The target was the lipoprotein LpqN from Mycobacteriaceae.

Target sequence: MKLGSRSPAEPALAIPQPPGWESSTEMNSDIIRGAIASKDLVADGFAPNAVVTLEDLTGKVATPQAAIDGERASVTAEPESQTPGSLCGHPSLTITYNSPATETAAATAVTTLIVASEEGGKIYAATVSVQTADPSNTTYINDKQAILDGFQFGAPA

Starting binder, an 82-residue minibinder: MKSYLEKLAEKGNVSLEKLRKELEEGSEKIEEVPSYKARALREEYKKNPDDSEIQEQLIYLIQAFFQIPADSELGKVLKKAQ

Backbone model:
């Protein structure tokens, strides 16, 4: 599933859509480029989702790695894991963390993939955050892996 | 010109004060989002809580990541707007 761009300079983004996951563009914004959610996998009143962000951090950070560090630092929860990597020739970081319950919201387990690029004098950072209230569900585990493995971060169109 | 939240309150015939309170509670969850701009948006909301564009963007982030409860006042008016 290709995601919309807000300018020709933006990286081309795409994510897989596993069976039973529905897409929405209603919440697309300056930050959000797409979201999918599974009504079939609802647990504790929470539908598992994957949300894709894209941010132009040109002039706010000096390198793609600094962009990744900044996105990671925006999460106040202590990560259970942090795994550096690369995606499509760009540096990446995958973190796992728990988003604690509130009075009105379920606790969720979150996996976020952060990818950053530097091309044409611009620095972009994308995130794919996949979360659920029931992280032991094997269908969710497989769907999450498919989404994260299939995320595309390509050159501008 | 009415703010985004004021327009929602009129359309849903609900208290603006209740919607503001629910938006404030949702905005606190934004600290769980791995995004430079989401954090910056929350800081701008603190300075300009009645800015229409800021309210709308914040609601979209909260709905995308945390799913505004359907039985909340904000959830009810957002479903009517869709």
């Amino acid at each position: 599933m290709k995601l919309g761009s807000r300018s020709p300079a933006e990286p081309a983004l795409a994510i897989p859509q596993p069976p039973g996951w529905e897409s929405s563009t209603e919440m697309n914004s300056d930050i959000i480029r797409g979201a999918i959610a599974s009504k079939d996998l609802v647990a504790d009143g929470f539908a598992p989702n994957a949300v894709v962000t894209l941010e132009d951090l040109t002039g706010k950070v000096a390198t793609p790695q600094a962009a990744i560090d900044g996105e990671r630092a925006s999460v106040t929860a202590e990560p259970e894991s942090q795994t550096p990597g690369s995606l499509c020739g760009h540096p990446s970081l995958t973190i796992t963390y728990n988003s604690p319950a509130t009075e009105t919201a379920a606790a969720t387990a979150v996996t976020t993939l952060i990818v950053a690029s530097e091309e044409g004098g611009k620095i972009y950072a994308a995130t794919v955050s996949v979360q659920t209230a029931d992280p032991s569900n094997t269908t969710y585990i497989n769907d999450k892996q498919a989404i994260l493995d299939g995320f595309q971060f390509g050159a501008p169109a | 010109m009415k703010s985004y939240l004021e327009k929602l309150a009129e359309k849903g015939n609900v208290s603006l004060e209740k919607l503001r309170k629910e938006l404030e509670e949702g905005s606190e969850k934004i600290e769980e989002v791995p995004s430079y701009k989401a954090r910056a948006l929350r800081e701008e909301y603190k300075k300009n809580p009645d800015d229409s564009e800021i309210q709308e963007q914040l609601i979209y982030l909260i709905q995308a990541f945390f799913q505004i409860p359907a039985d909340s006042e904000l959830g009810k008016v957002l479903k009517k707007a869709q």

No experiments were involved; all structures and binding effects were computational predictions.

## Candidate 1: P34R

The first swap put arginine in place of P34, in a binder loop. The starting design had no reliable pose, so the proline's contacts were unknown. As a result of P34R, predicted affinity fell. The candidate could not be placed reliably either, though losing the proline may have loosened the loop. The start remained the running best.

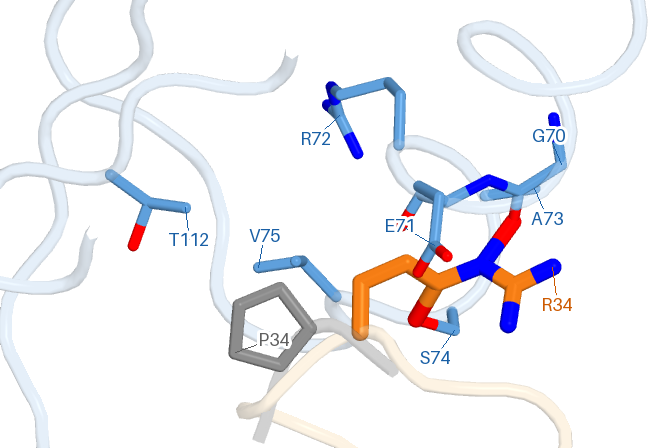
Binder swap P34R near target E71, S74, V75 and T112, with the old side chain in gray, the new one in orange and target residues in blue. Throughout, dashed lines are the polar contacts of just the one model drawn; the description keeps to bonds found in a majority of the models.

## Candidate 2: P34D

The same binder proline, still without known partners, became aspartate. With P34D, the running best was predicted to remain the better binder. The pose stayed uncertain. Since both charges had now fared worse, the loss of the rigid, nonpolar ring seemed a likelier cause than the sign of the charge.

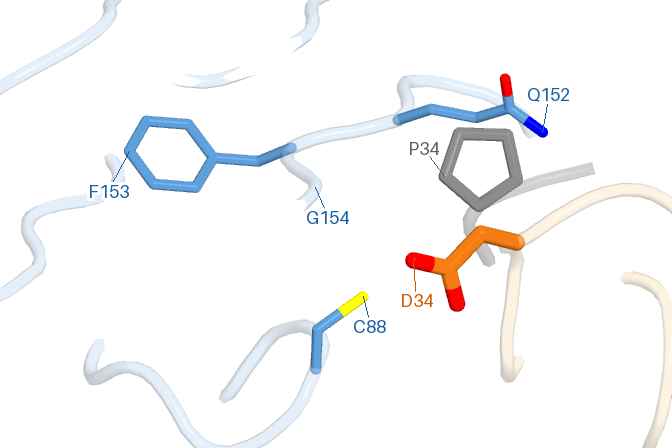
P34D, with the old binder laid onto the new pose, near target C88, Q152, F153 and G154.

## Candidate 3: Y36F

This swap removed the hydroxyl from binder Y36, another loop residue whose contacts were unresolved. Applied to this binder, Y36F was predicted to be roughly neutral for binding. No dependable pose emerged, so the result said little about the hydroxyl's role. The tyrosine stayed.

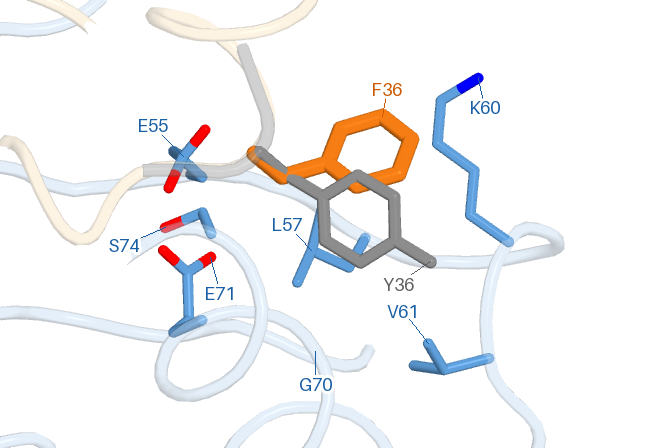
Y36F near target E55, L57, K60 and E71.

## Candidate 4: F65I

Binder F65, in helix 4 and with no established contacts, became isoleucine. For F65I, predicted binding was lower. There was again no trustworthy pose to explain why, although a branched aliphatic side chain may have been a poor substitute for a flat ring. The swap was dropped.

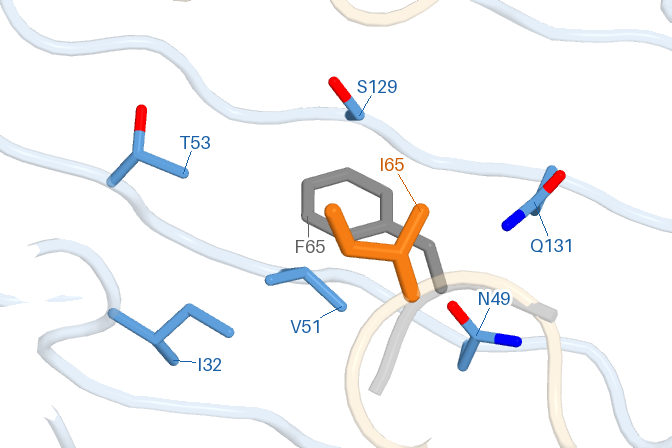
F65I near target I32, V51, T53 and Q131.

## Candidate 5: E31Q

Binder E31, in helix 2, had no assignable partners when its acid was exchanged for an amide. Due to E31Q, the predicted interaction was reinforced. The complex now had a credible pose, with a hydrogen bond between the backbones of binder Q31 and target T76. That bond did not involve the side chain, so the benefit may have come from removing a charge near an acidic target surface. This candidate became the running best.

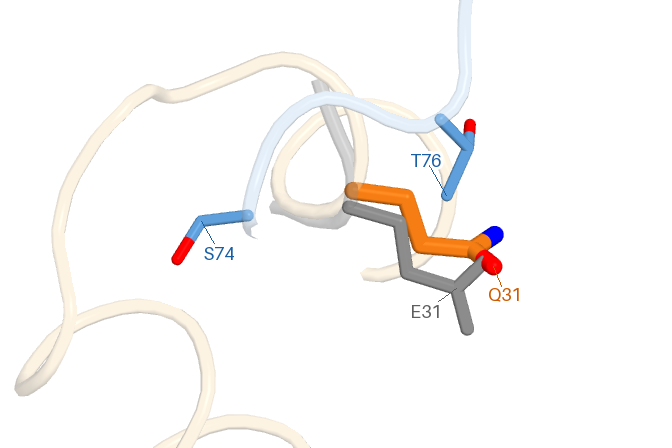
E31Q beside target S74 and T76.

## Candidate 6: E32S and K37V

Two binder swaps came together, E32S in helix 2 and K37V in helix 3. E32 had hydrogen-bonded to target T76 and the A77 backbone, bonded through its own backbone to Y97, and rested against S99 and P100. K37 had formed a salt bridge with target D30, lain against I31 and E55, and made a backbone hydrogen bond to E55.

As a result of the pair, predicted affinity was essentially neither gained nor lost. Binder S32 gave up target T76, A77 and P100 but hydrogen-bonded to S99. Binder V37 kept everything except the salt bridge, and binder Y60 picked up target N28 and S29. Gains and losses may have cancelled, and neither swap was kept.

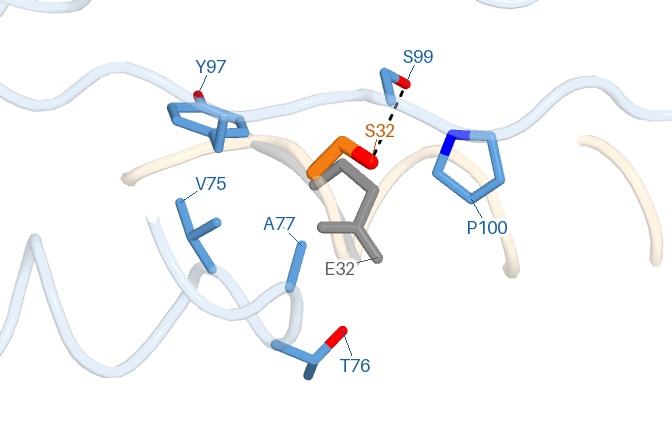
E32S among target T76, A77, Y97, S99 and P100.

## Candidate 7: S35Q and F66I

Both S35Q and F66I lay in binder loops. S35 had hydrogen-bonded to target E55 and, through its backbone, to S74, while F66 had only grazed target F46, S99 and Q131. With these swaps, the running best was predicted to be the better binder by a wide margin. The candidate had no reliable pose. Glutamine may have been too long for the serine's place, but its effect could not be separated from that of F66I.

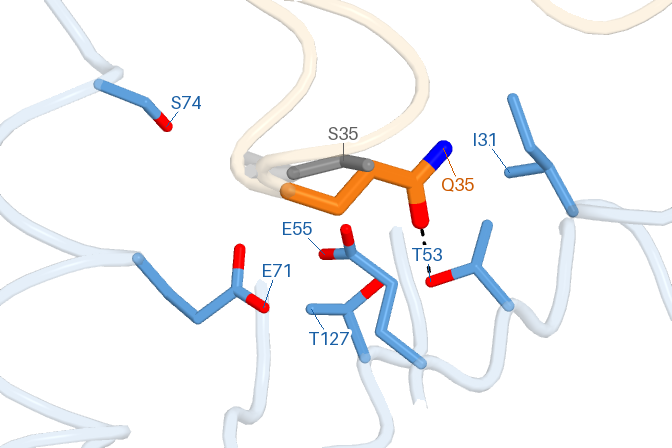
S35Q near target T53, E55, E71 and S74.

## Candidate 8: D71I

Binder D71, in helix 5 and without lasting target contact, became isoleucine. Applied to this binder, D71I was predicted to be highly beneficial for binding. I71 made no steady contact either. Elsewhere, binder E25 traded packing on target E103 for a hydrogen bond to T102 and packing on T104, and binder K79 bonded to the backbone of target E26. The effect was presumably indirect, perhaps through a steadier helix or less negative charge. D71I joined E31Q in the running best.

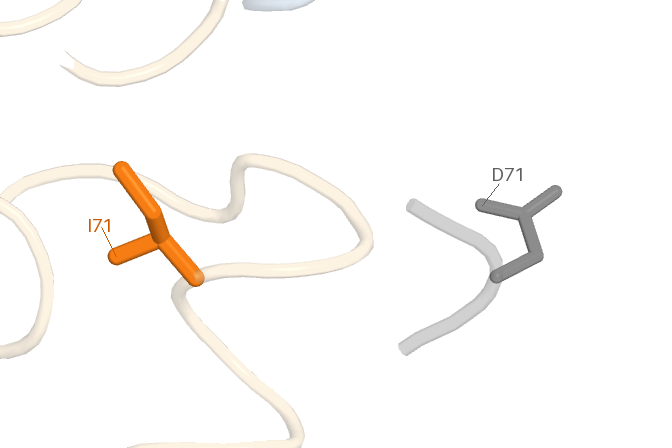
D71I, with the old binder laid onto the new pose and no target residue close enough to be drawn.

## Candidate 9: L61Q

Binder L61, in helix 4, had nestled against target I31 and I32 before it became glutamine. For L61Q, predicted binding was much lower. The pose became uncertain, probably because a polar amide could not replace leucine's hydrophobic contact with the isoleucines. The leucine was retained.

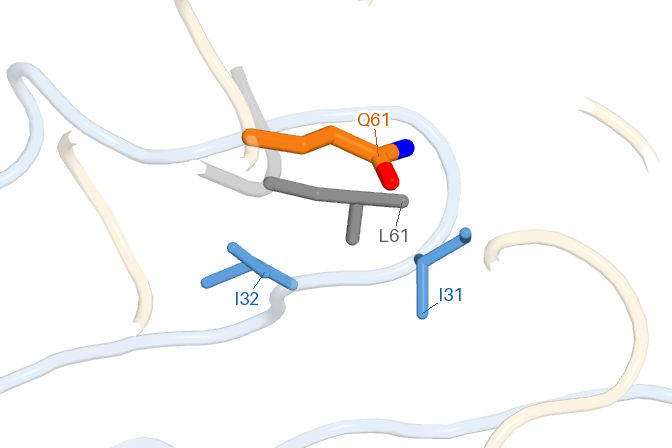
L61Q facing target I31 and I32.

## Candidate 10: P34G

In the running best, binder P34 sat against target V75 and T112. Here it became glycine. Due to P34G, the predicted interaction was severely undermined. G34 merely brushed target E71, S74, V75 and T127. Binder E32 lost its hold on target T76, A77 and P100, although it bonded to S99 and a few other contacts appeared. Glycine likely removed both the packing and the stiffness that positioned neighboring residues, and it was not kept.

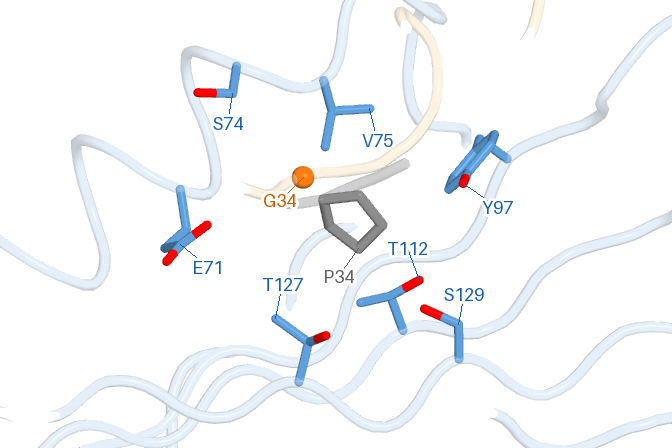
P34G near target E71, S74, V75, T112 and T127.

## Candidate 11: A64Y

Tyrosine replaced binder A64 in helix 4. The alanine had touched target M27 and I32, with a backbone hydrogen bond to N49. As a result of A64Y, much predicted affinity was lost. Y64 also reached target S24 and A35 and bonded to the E26 backbone, but the N49 bond disappeared. So did the backbone bond from binder S35 to target S74 and the contacts of binder K79 with target E26. The large ring may have pushed the binder out of its seat despite touching more residues itself. Alanine stayed.

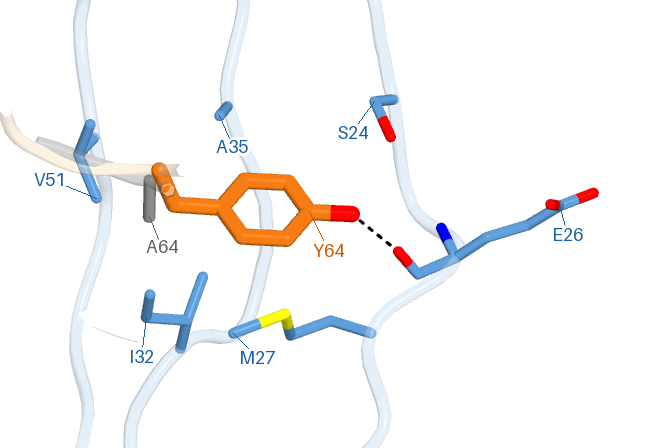
A64Y among target S24, E26, M27, I32 and A35.

## Candidate 12: P34E

Binder P34, with its ring against target V75 and T112, was next changed to glutamate. With P34E, the running best was predicted to remain by far the better binder. E34 still packed there and added target I95, and binder E32 and R39 found new hydrogen bonds. However, the bonds from binder Q31 and E32 to the target's T76–A77 stretch were lost. All the replacements tried had fared worse, suggesting that proline's control of loop shape mattered beyond its packing.

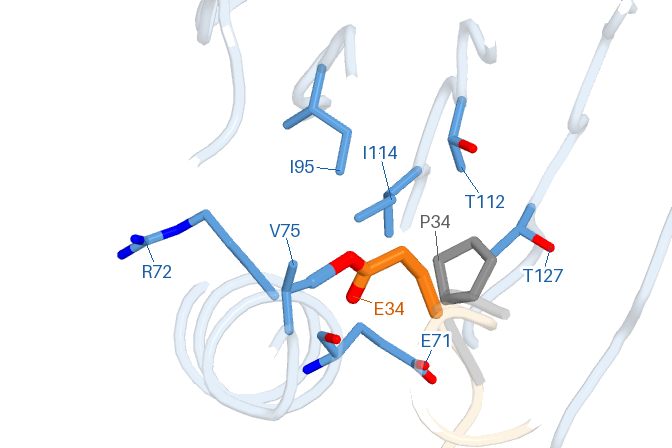
P34E near target V75, I95 and T112.

## Candidate 13: F65Y and F66H

This candidate combined binder swaps F65Y and F66H. F65 had lain on target I32, V51 and T53, with a backbone hydrogen bond to Q131, while F66 had only skimmed target S99. Applied to this binder, the pair was predicted to be strongly detrimental to binding.

Binder Y65 held target V51 and Q131 but lost I32 and T53, and binder H66 just reached target F46. Binder K29 gained bonds to the target backbone, while binder E25, Q31 and K79 lost hydrogen bonds. The added hydroxyl may have fitted poorly on this largely nonpolar patch, though F66H could also have contributed. Both swaps were dropped.

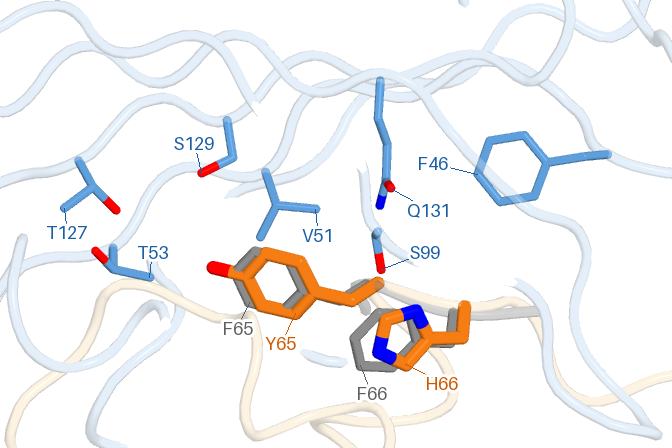
F65Y and F66H near target F46, V51, T53, S99 and Q131.

## Candidate 14: F65P

Proline alone now replaced binder F65, which had covered target I32, V51 and T53 and bonded through its backbone to Q131. For F65P, predicted binding was far lower, and no reliable pose remained. Proline lacks both an aromatic ring and a backbone NH, and may have distorted the end of helix 4. Together with the isoleucine and tyrosine candidates, this pointed to a preference for phenylalanine, which stayed.

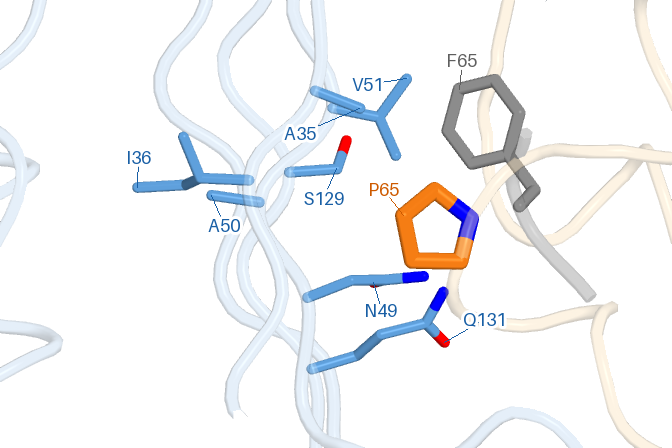
F65P, with the variant laid onto the earlier design's pose, near target N49, V51, S129 and Q131.

## Candidate 15: S35H and F66S

The binder swaps were S35H and F66S. S35 had made its hydrogen bonds to target E55 and S74, and F66 had been in faint contact with target S99. Due to this pair, the predicted interaction was badly undermined. The candidate could not be placed with confidence and was set aside. As in candidate 7, a larger residue at binder position 35 may have crowded a tight polar site, but F66 had again changed too.

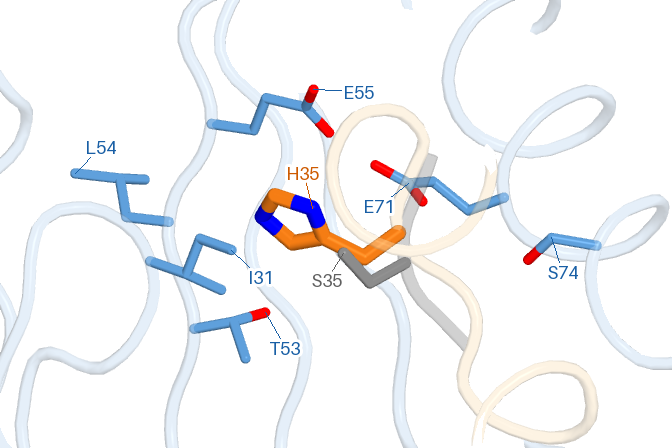
S35H near target T53, E55, E71 and S74.

## Candidate 16: E32Q and K37H

Binder E32 became glutamine and binder K37 became histidine. E32 had bonded to target T76, A77 and Y97 and touched P100. K37 had paired with target D30, packed against I31 and E55, and made a backbone bond to E55. As a result of the two swaps, predicted affinity was gained.

Binder Q32 kept the old contacts, added a bond to the target T76 backbone, and packed against A77 and S99. Binder H37 lost only the salt bridge. Binder K29 gained bonds to the backbones of target S99 and A106, and binder E25 touched target E103 again. Glutamine keeps glutamate's reach and can also donate hydrogen bonds, which may have suited this loop, but neither swap was tested alone. Both entered the running best.

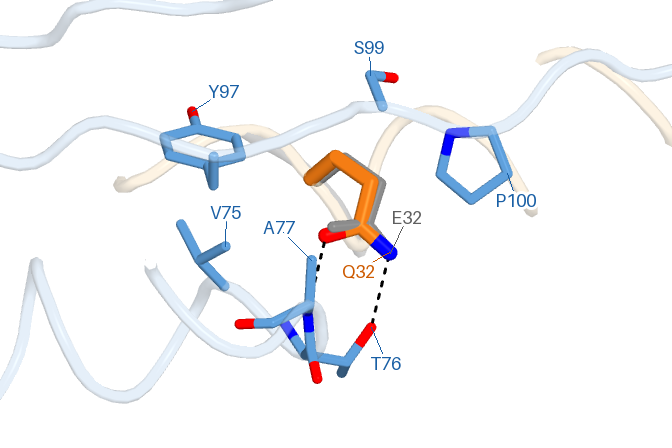
E32Q among target T76, A77, Y97, S99 and P100.

## Candidate 17: P69S

Binder P69, in helix 5, had leaned on target T104 and was changed to serine. With P69S, the running best was predicted to remain the better binder. S69 had no lasting target contact. Binder Q32 also lost its bond to the target T76 backbone and its packing on A77, and binder Y60 left target S29. The proline probably supplied both a small nonpolar contact and some rigidity, and it was retained.

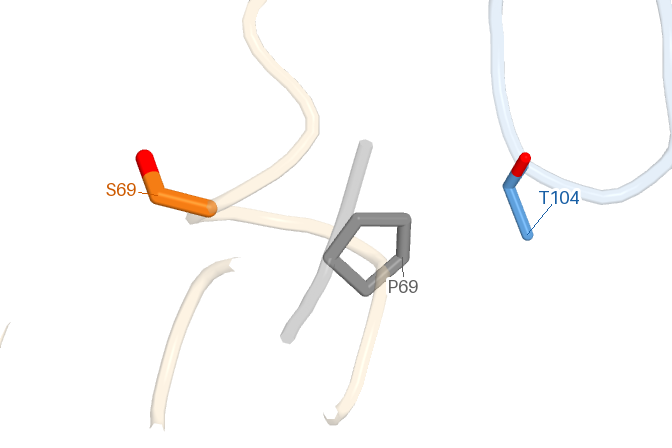
P69S beside target T104.

## The best design and what the predictions favored

Candidate 16 was the best overall, carrying E31Q, E32Q, K37H and D71I. It had a confident modelled interface and was predicted to bind far better than the start.

Final sequence: MKSYLEKLAEKGNVSLEKLRKELEEGSEKIQQVPSYHARALREEYKKNPDDSEIQEQLIYLIQAFFQIPAISELGKVLKKAQ

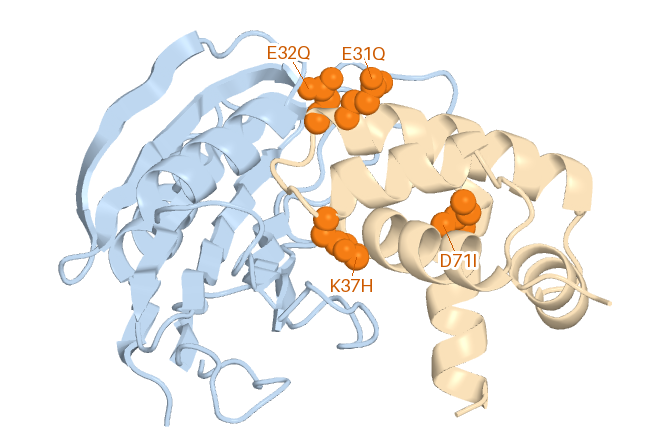
The whole final complex, with the target in pale blue, the binder in pale orange and side chains that differ from the start as orange spheres.

The predictions favored a close nonpolar fit around target I31, I32, V51 and T53, supplied by binder leucine at 61, a small alanine at 64 and phenylalanine at 65. Backbone bonds to target N49 and Q131 anchored this patch. In the binder loop, they favored proline at 34 against target V75 and T112, and probably a small serine at 35 for target E55 and S74.

Neutral amides at binder 31 and 32 appeared to suit the region around target T76 and A77, while binder 37 kept its packing and tolerated losing the salt bridge. Binder K21, E25, K29 and P69 engaged the target loop running from P100 to A106, though only P69 was varied. Away from the interface, isoleucine was favored over aspartate at binder 71.

The predictions argued against replacing binder P34, F65 or P69, adding a polar group at 61 or bulk at 64, and, less certainly, enlarging 35 or replacing F66. New local contacts were generally a poor trade when established hydrogen bonds were lost elsewhere.